The target is flagellar assembly factor FliW from Anaerotruncus: MLKILTRDFGEVEISEDDVITFTEPIFGFKDYSRFAVLTEESIGPDFAWLQSVEDASVCFILVNPSTVVGQYNPVLPKRVAELIETDEPMFWLVAVLRDTLEKSTVNLKSPIVINPVSKSAAQVILEDDLPIRYPLMGSKGGL

The starting design is a 63-residue minibinder: MLSVIEAILLFMKGKLTAEEATEELSKHKDKNEFQIVFNNVVANVPKSFFDPLEEIRKEVLKN

A model of the two together, with the target as the first chain:
Amino acid sequence: MLKILTRDFGEVEISEDDVITFTEPIFGFKDYSRFAVLTEESIGPDFAWLQSVEDASVCFILVNPSTVVGQYNPVLPKRVAELIETDEPMFWLVAVLRDTLEKSTVNLKSPIVINPVSKSAAQVILEDDLPIRYPLMGSKGGL
Amino acid sequence: MLSVIEAILLFMKGKLTAEEATEELSKHKDKNEFQIVFNNVVANVPKSFFDPLEEIRKEVLKN
Repeated sequence: MLKILTRDFGEVEISEDDVITFTEPIFGFKDYSRFAVLTEESIGPDFAWLQSVEDASVCFILVNPSTVVGQYNPVLPKRVAELIETDEPMFWLVAVLRDTLEKSTVNLKSPIVINPVSKSAAQVILEDDLPIRYPLMGSKGGL
Repeated sequence: MLSVIEAILLFMKGKLTAEEATEELSKHKDKNEFQIVFNNVVANVPKSFFDPLEEIRKEVLKN
């Protein structure tokens, strides 16, 4: 078991087998390769904290793509699929949470991809023409 | 040349003005990569800095 300090949950104990290792770093965060994916029962499984085990202040909020868009089936670049050893990863969107959910966004262009078996991960820049700043509430705002 | 995260941290600490941070960030020539890195960095800042940092981003993207 590994004890880690977290941004939002204080000290948490995790299995070392649950540590996610980034084979390519999150862009701008090259010194951080080891993370834990934390969930909160009251929030549910569609939001997660990607918490650095190396620095408690480094934490990303991840969102399940299915809660934001109807279909999210991007083609994983071959180089990335080889690095994480799968072409069927889990996809997570990085959120920027603002003071309201209506102002909050997710990054459809550069998702986090995780091999759930090997626990290898990367942030990938997709070739598709997708927005970096897409509304968390989706495109339903006009209705 | 300061990295995107270094420039933002110095701005938040009051060590760079908004104009100085804009100048430093404007040195990053790949604007798509700049926006991806900037987005990751602002995902980790206090909410009080969102509006000042958004103004800096807009100025950088003007040229």

The site combines a hydrophobic surface, including target Phe27, Phe29, Phe60, Ile125 and Ile132, with the basic loop residues Arg98, Lys109 and Arg133. The binder meets it mainly through helices 3 and 4. All structures and binding effects described here are computed, not measured. Each candidate is compared with the parent, the best design up to that point, and every change is in the binder.

The first candidate, Phe50 to Asn, has far worse predicted binding. In the parent, this helix 4 ring lies against target Arg98. Without it the model cannot place the binder reliably, suggesting that the starting interface depends on that contact.

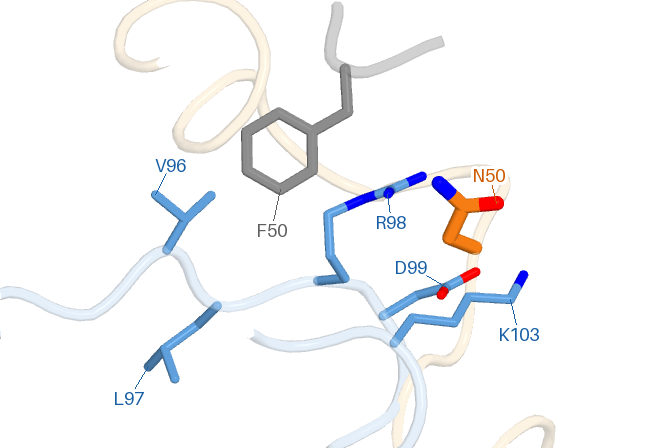
Phe50 to Asn is overlaid on the parent's pose near target Arg98, with the old side chain gray, the new one orange and target residues blue. In every panel, a dashed line is a polar contact in that particular model; the description keeps to bonds found in a majority of the models.

Predicted affinity falls sharply after Asn40 to Leu with Glu54 to Tyr. Binder Asn40, in helix 3, hydrogen-bonds to target Gln123 and the Phe27 backbone, while binder Glu54, in helix 4, forms a salt bridge with target Arg133. The replacements cannot reproduce these bonds, and no dependable pose emerges. Either change could be responsible.

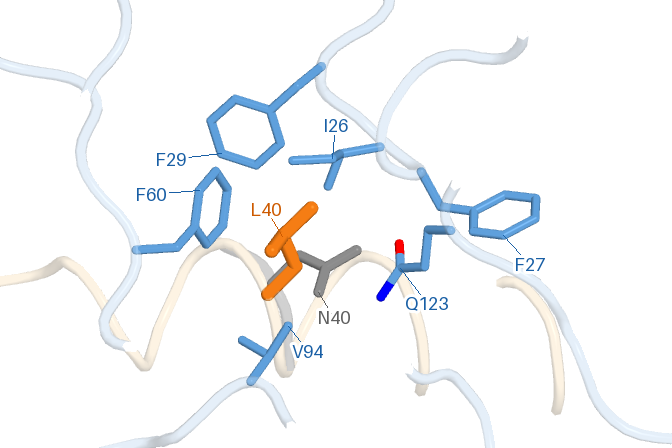
Asn40 to Leu is overlaid on the parent's pose near target Phe27 and Gln123.

Asn44 to Trp is predicted to reduce affinity greatly. This helix 3 asparagine touches target Phe29 and Phe60 and hydrogen-bonds to the Cys59 backbone. Tryptophan is probably too bulky here, although the candidate's placement is uncertain.

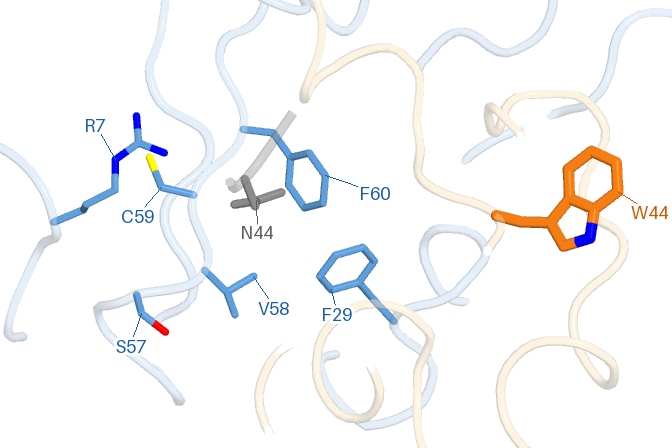
Asn44 to Trp is overlaid on the parent's pose near target Phe29, Cys59 and Phe60.

The effect of Glu54 to Gln is to weaken predicted binding. Glutamine keeps the size but loses the charge that pairs with target Arg133, and the pose becomes unreliable. This parent appears to need that attraction.

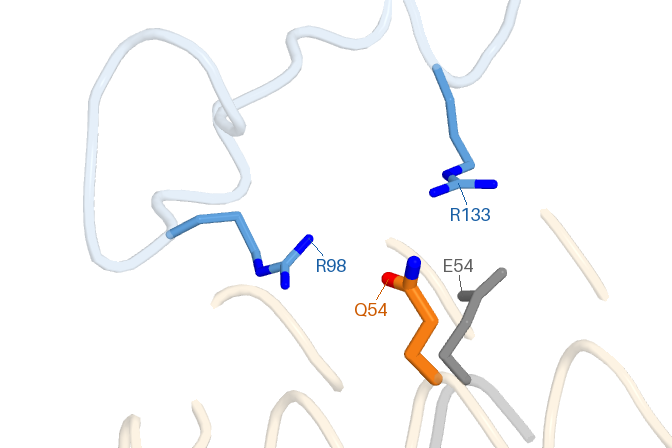
Glu54 to Gln is shown with target Arg98 and Arg133.

The model estimates that Asn40 to Met with Phe50 to Ser greatly diminishes binding. The pair removes both the amide that bonds to target Phe27 and Gln123 and the ring beside target Arg98. No convincing complex results, and the two effects cannot be separated.

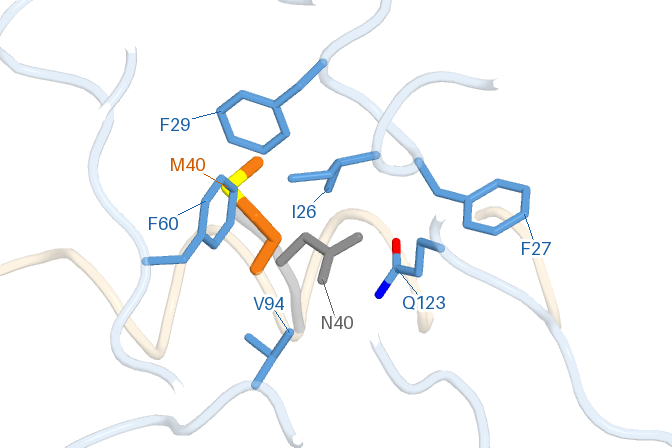
Asn40 to Met is overlaid on the parent's pose near target Phe27 and Gln123.

For Ile5 to Arg, the prediction is a large improvement over the parent. The helix 1 isoleucine only grazes target Gly28 and Phe29, whereas arginine rests against Phe29, probably through its longer reach. Binder Phe50 also gains contact with target Val96. The change is carried forward.

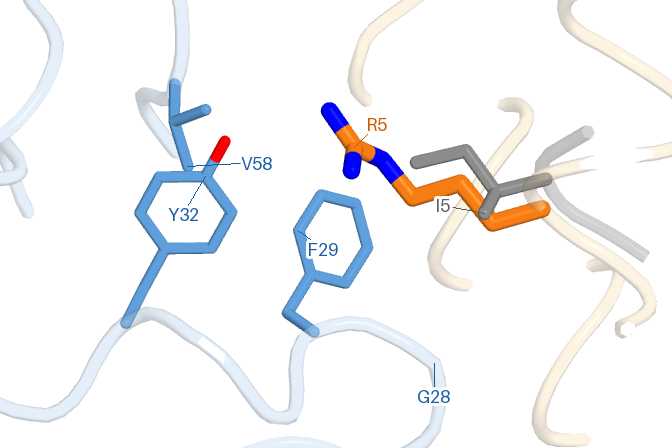
Ile5 to Arg is shown with target Gly28, Phe29 and Tyr32.

With Asn32 to Glu and Val37 to Ala, both in helix 3, predicted binding improves. Position 32, previously without a steady partner, forms a salt bridge with target Lys109, and the smaller Ala37 still touches target Phe27. Binder Glu33 now meets that ring too, and binder Arg5 hydrogen-bonds to target Tyr32. Charge pairing, a closer fit or both may contribute, and both changes are kept.

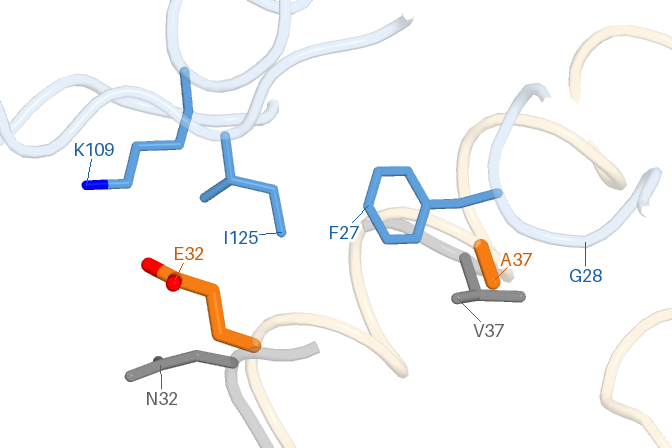
Asn32 to Glu and Val37 to Ala are shown with target Phe27 and Lys109.

Computed affinity increases following Asn39 to Asp. This helix 3 position trades packing against target Ile132 for a salt bridge with target Arg133. The new charge pair apparently outweighs the loss of contact between binder Asn44 and target Phe60. This candidate becomes the parent.

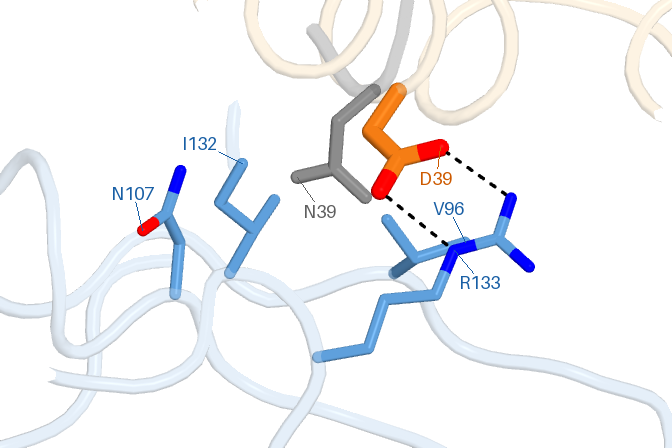
Asn39 to Asp is shown with target Ile132 and Arg133.

Phe38 to Glu is predicted to leave affinity about the same. Glutamate turns a glancing contact with target Arg133 into a salt bridge, but binder Lys47 loses its hydrogen bond to the target Arg98 backbone. Arg133 already has acidic partners, so another may add little. The change is not kept.

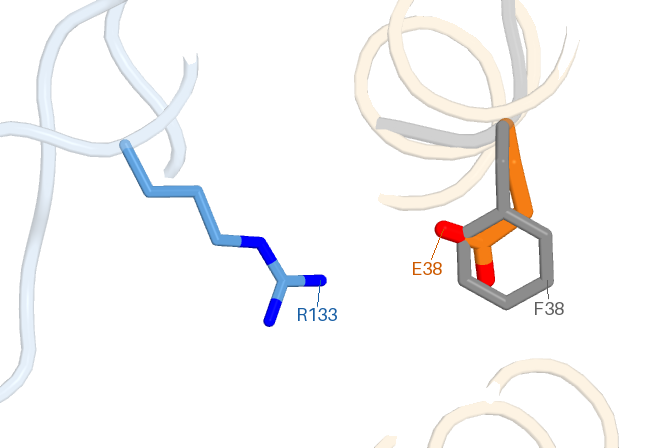
Phe38 to Glu is shown with target Arg133.

Together, Gln35 to Met and Phe50 to Asn leave modelled binding much as it was, and the parent stays. Methionine lies against target Ile132 as glutamine does, while Asn50 only brushes target Leu97 and Arg98. Losing the ring is costly in the starting design, so the changes since adopted may have made it dispensable, though Met35 could also compensate.

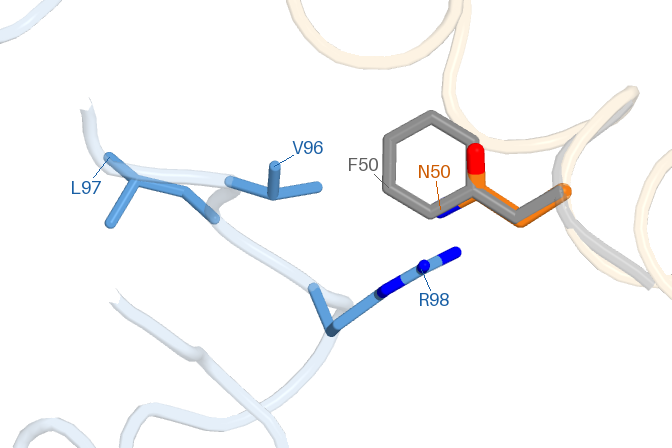
Phe50 to Asn is shown with target Val96, Leu97 and Arg98.

The model estimates that Ala37 to Leu diminishes binding. Leucine still meets target Phe27, but binder Glu33 loses its contact with that ring. A larger side chain may keep the helix from settling closely.

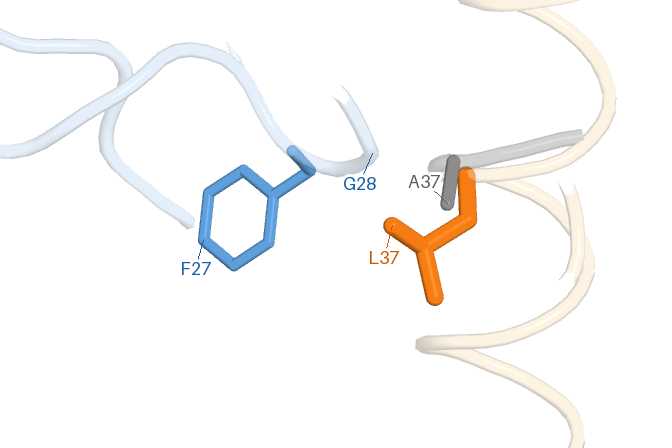
Ala37 to Leu is shown with target Phe27 and Gly28.

For Glu33 to Phe with Ala37 to Phe, the prediction is a steep decline. Both parent residues touch target Phe27, and the candidate has no well-defined placement. Crowding by the added rings would agree with the leucine result, but neither change is isolated.

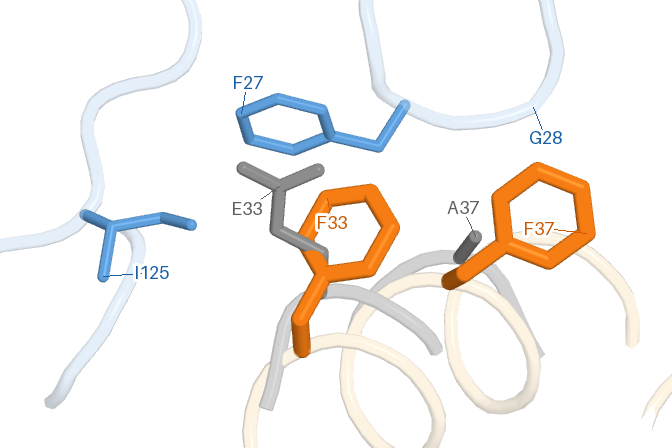
Glu33 to Phe and Ala37 to Phe are shown with target Phe27, Gly28 and Ile125.

With Arg57 to Tyr and Lys58 to Glu, both in helix 4, predicted binding holds. Tyrosine keeps the contact with target Arg133 and removes a nearby like charge, while position 58 has no steady contact in either form. Loss of the bond from binder Lys47 to target Arg98 may offset any relief. Neither change is kept.

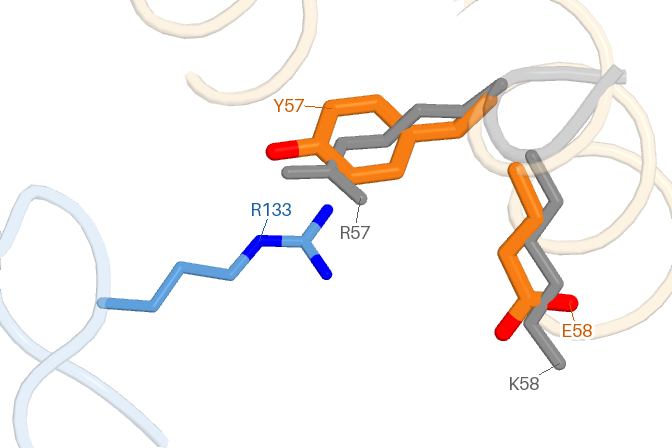
Arg57 to Tyr and Lys58 to Glu are shown with target Arg133.

Computed affinity is roughly maintained following Phe50 to Ser. Serine scarcely reaches target Arg98, while binder Lys47 gains contact with target Leu97. This single change supports the view that the current interface can do without the ring, although the parent retains it.

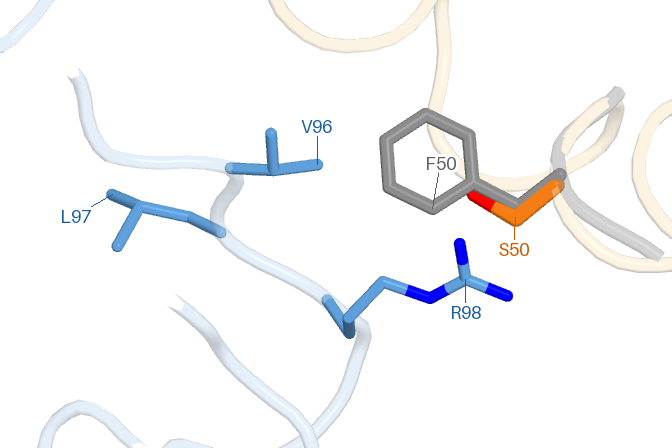
Phe50 to Ser is shown with target Val96, Leu97 and Arg98.

Ile36 to Leu, compared with the parent, is predicted to reduce affinity. Both isomers reach from helix 3 to target Phe27, Ser110, Ile125 and Ile132, so the contacts do not explain the loss. Isoleucine's branching may simply fit better.

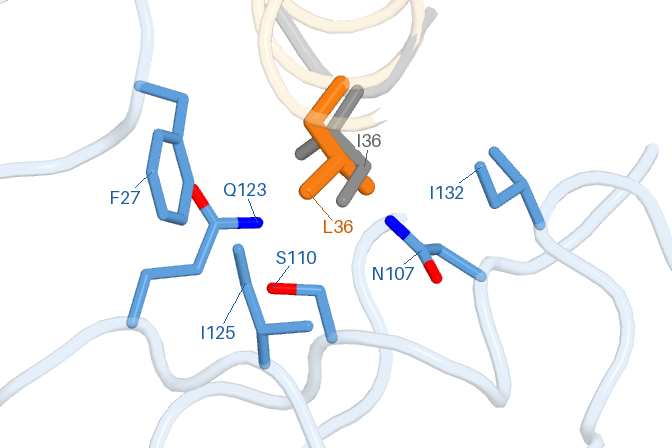
Ile36 to Leu is shown with target Phe27, Ser110, Ile125 and Ile132.

The effect of Ile36 to Lys with Asn40 to Asp is to weaken predicted binding severely, leaving no trustworthy pose. Lysine brings charge into a largely hydrophobic pocket, and aspartate cannot donate a hydrogen bond to the target Phe27 backbone. Either could account for the result.

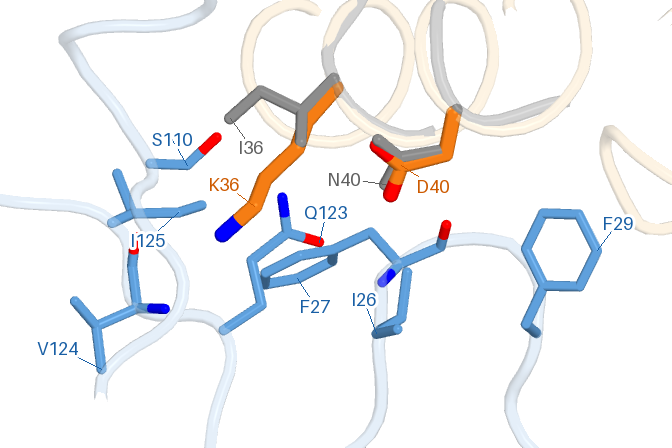
Ile36 to Lys and Asn40 to Asp are overlaid on the parent's pose near target Phe27, Gln123 and Ile125.

The model estimates that Glu54 to Asn makes little difference to binding, and the change is not adopted. A hydrogen bond to target Arg133 replaces the salt bridge. Unlike the earlier glutamine candidate, this one has binder Asp39 to pair with Arg133, which may make the charge at position 54 less important.

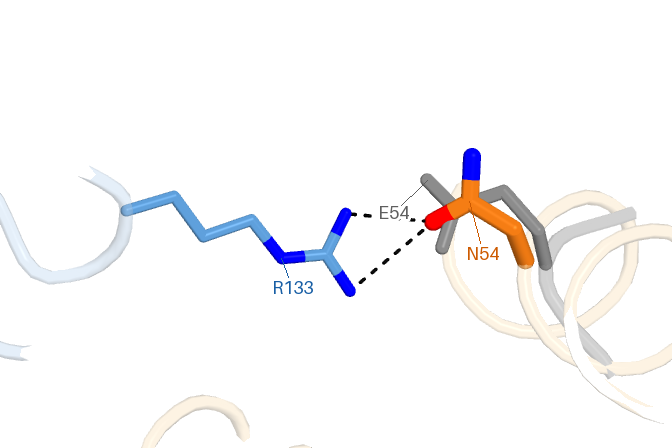
Glu54 to Asn is shown with target Arg133.

For Glu32 to Val, the prediction is no clear departure from the parent, which is retained. Valine gives up the salt bridge with target Lys109 and only skims target Ile125 and Ile132. The bridge therefore seems optional, hinting that Ala37 matters more in the earlier paired gain.

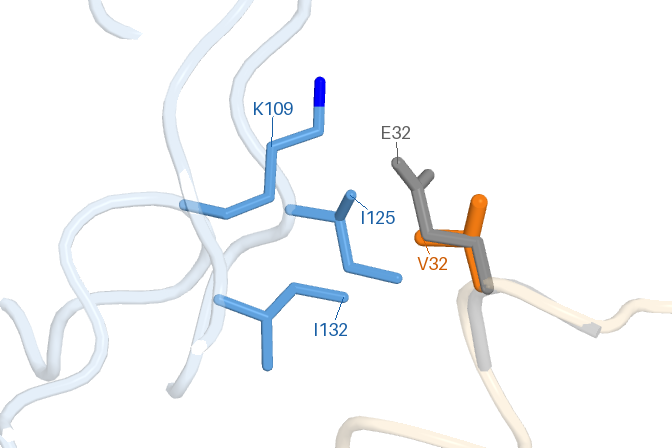
Glu32 to Val is shown with target Lys109, Ile125 and Ile132.

The best design overall carries Ile5 to Arg, Asn32 to Glu, Val37 to Ala and Asn39 to Asp. Its interface is confidently modelled, and it is predicted to bind far better than the start.

Its sequence is: MLSVREAILLFMKGKLTAEEATEELSKHKDKEEFQIAFDNVVANVPKSFFDPLEEIRKEVLKN

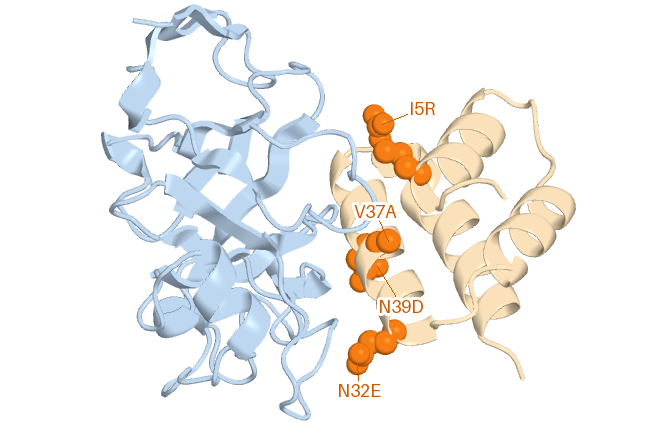
The final complex is shown with the target pale blue, the binder pale orange and side chains that differ from the start as orange spheres.

Against FliW, the predictions favor a closely fitted helix 3, with isoleucine at binder position 36, a small residue at 37 against target Phe27, and asparagines at 40 and 44 that bond to the target backbone. The evidence for Asn40 comes only from paired changes. They also favor arginine at binder position 5, reaching target Phe29 and Tyr32, and aspartate at 39, paired with target Arg133. With these in place, binder positions 32, 35, 38, 50, 54, 57 and 58 tolerate the replacements tried, without clear gain. The predictions argue against bulk at 37 or 44, leucine at 36, and probably any charge at 36 or loss of the amide at 40.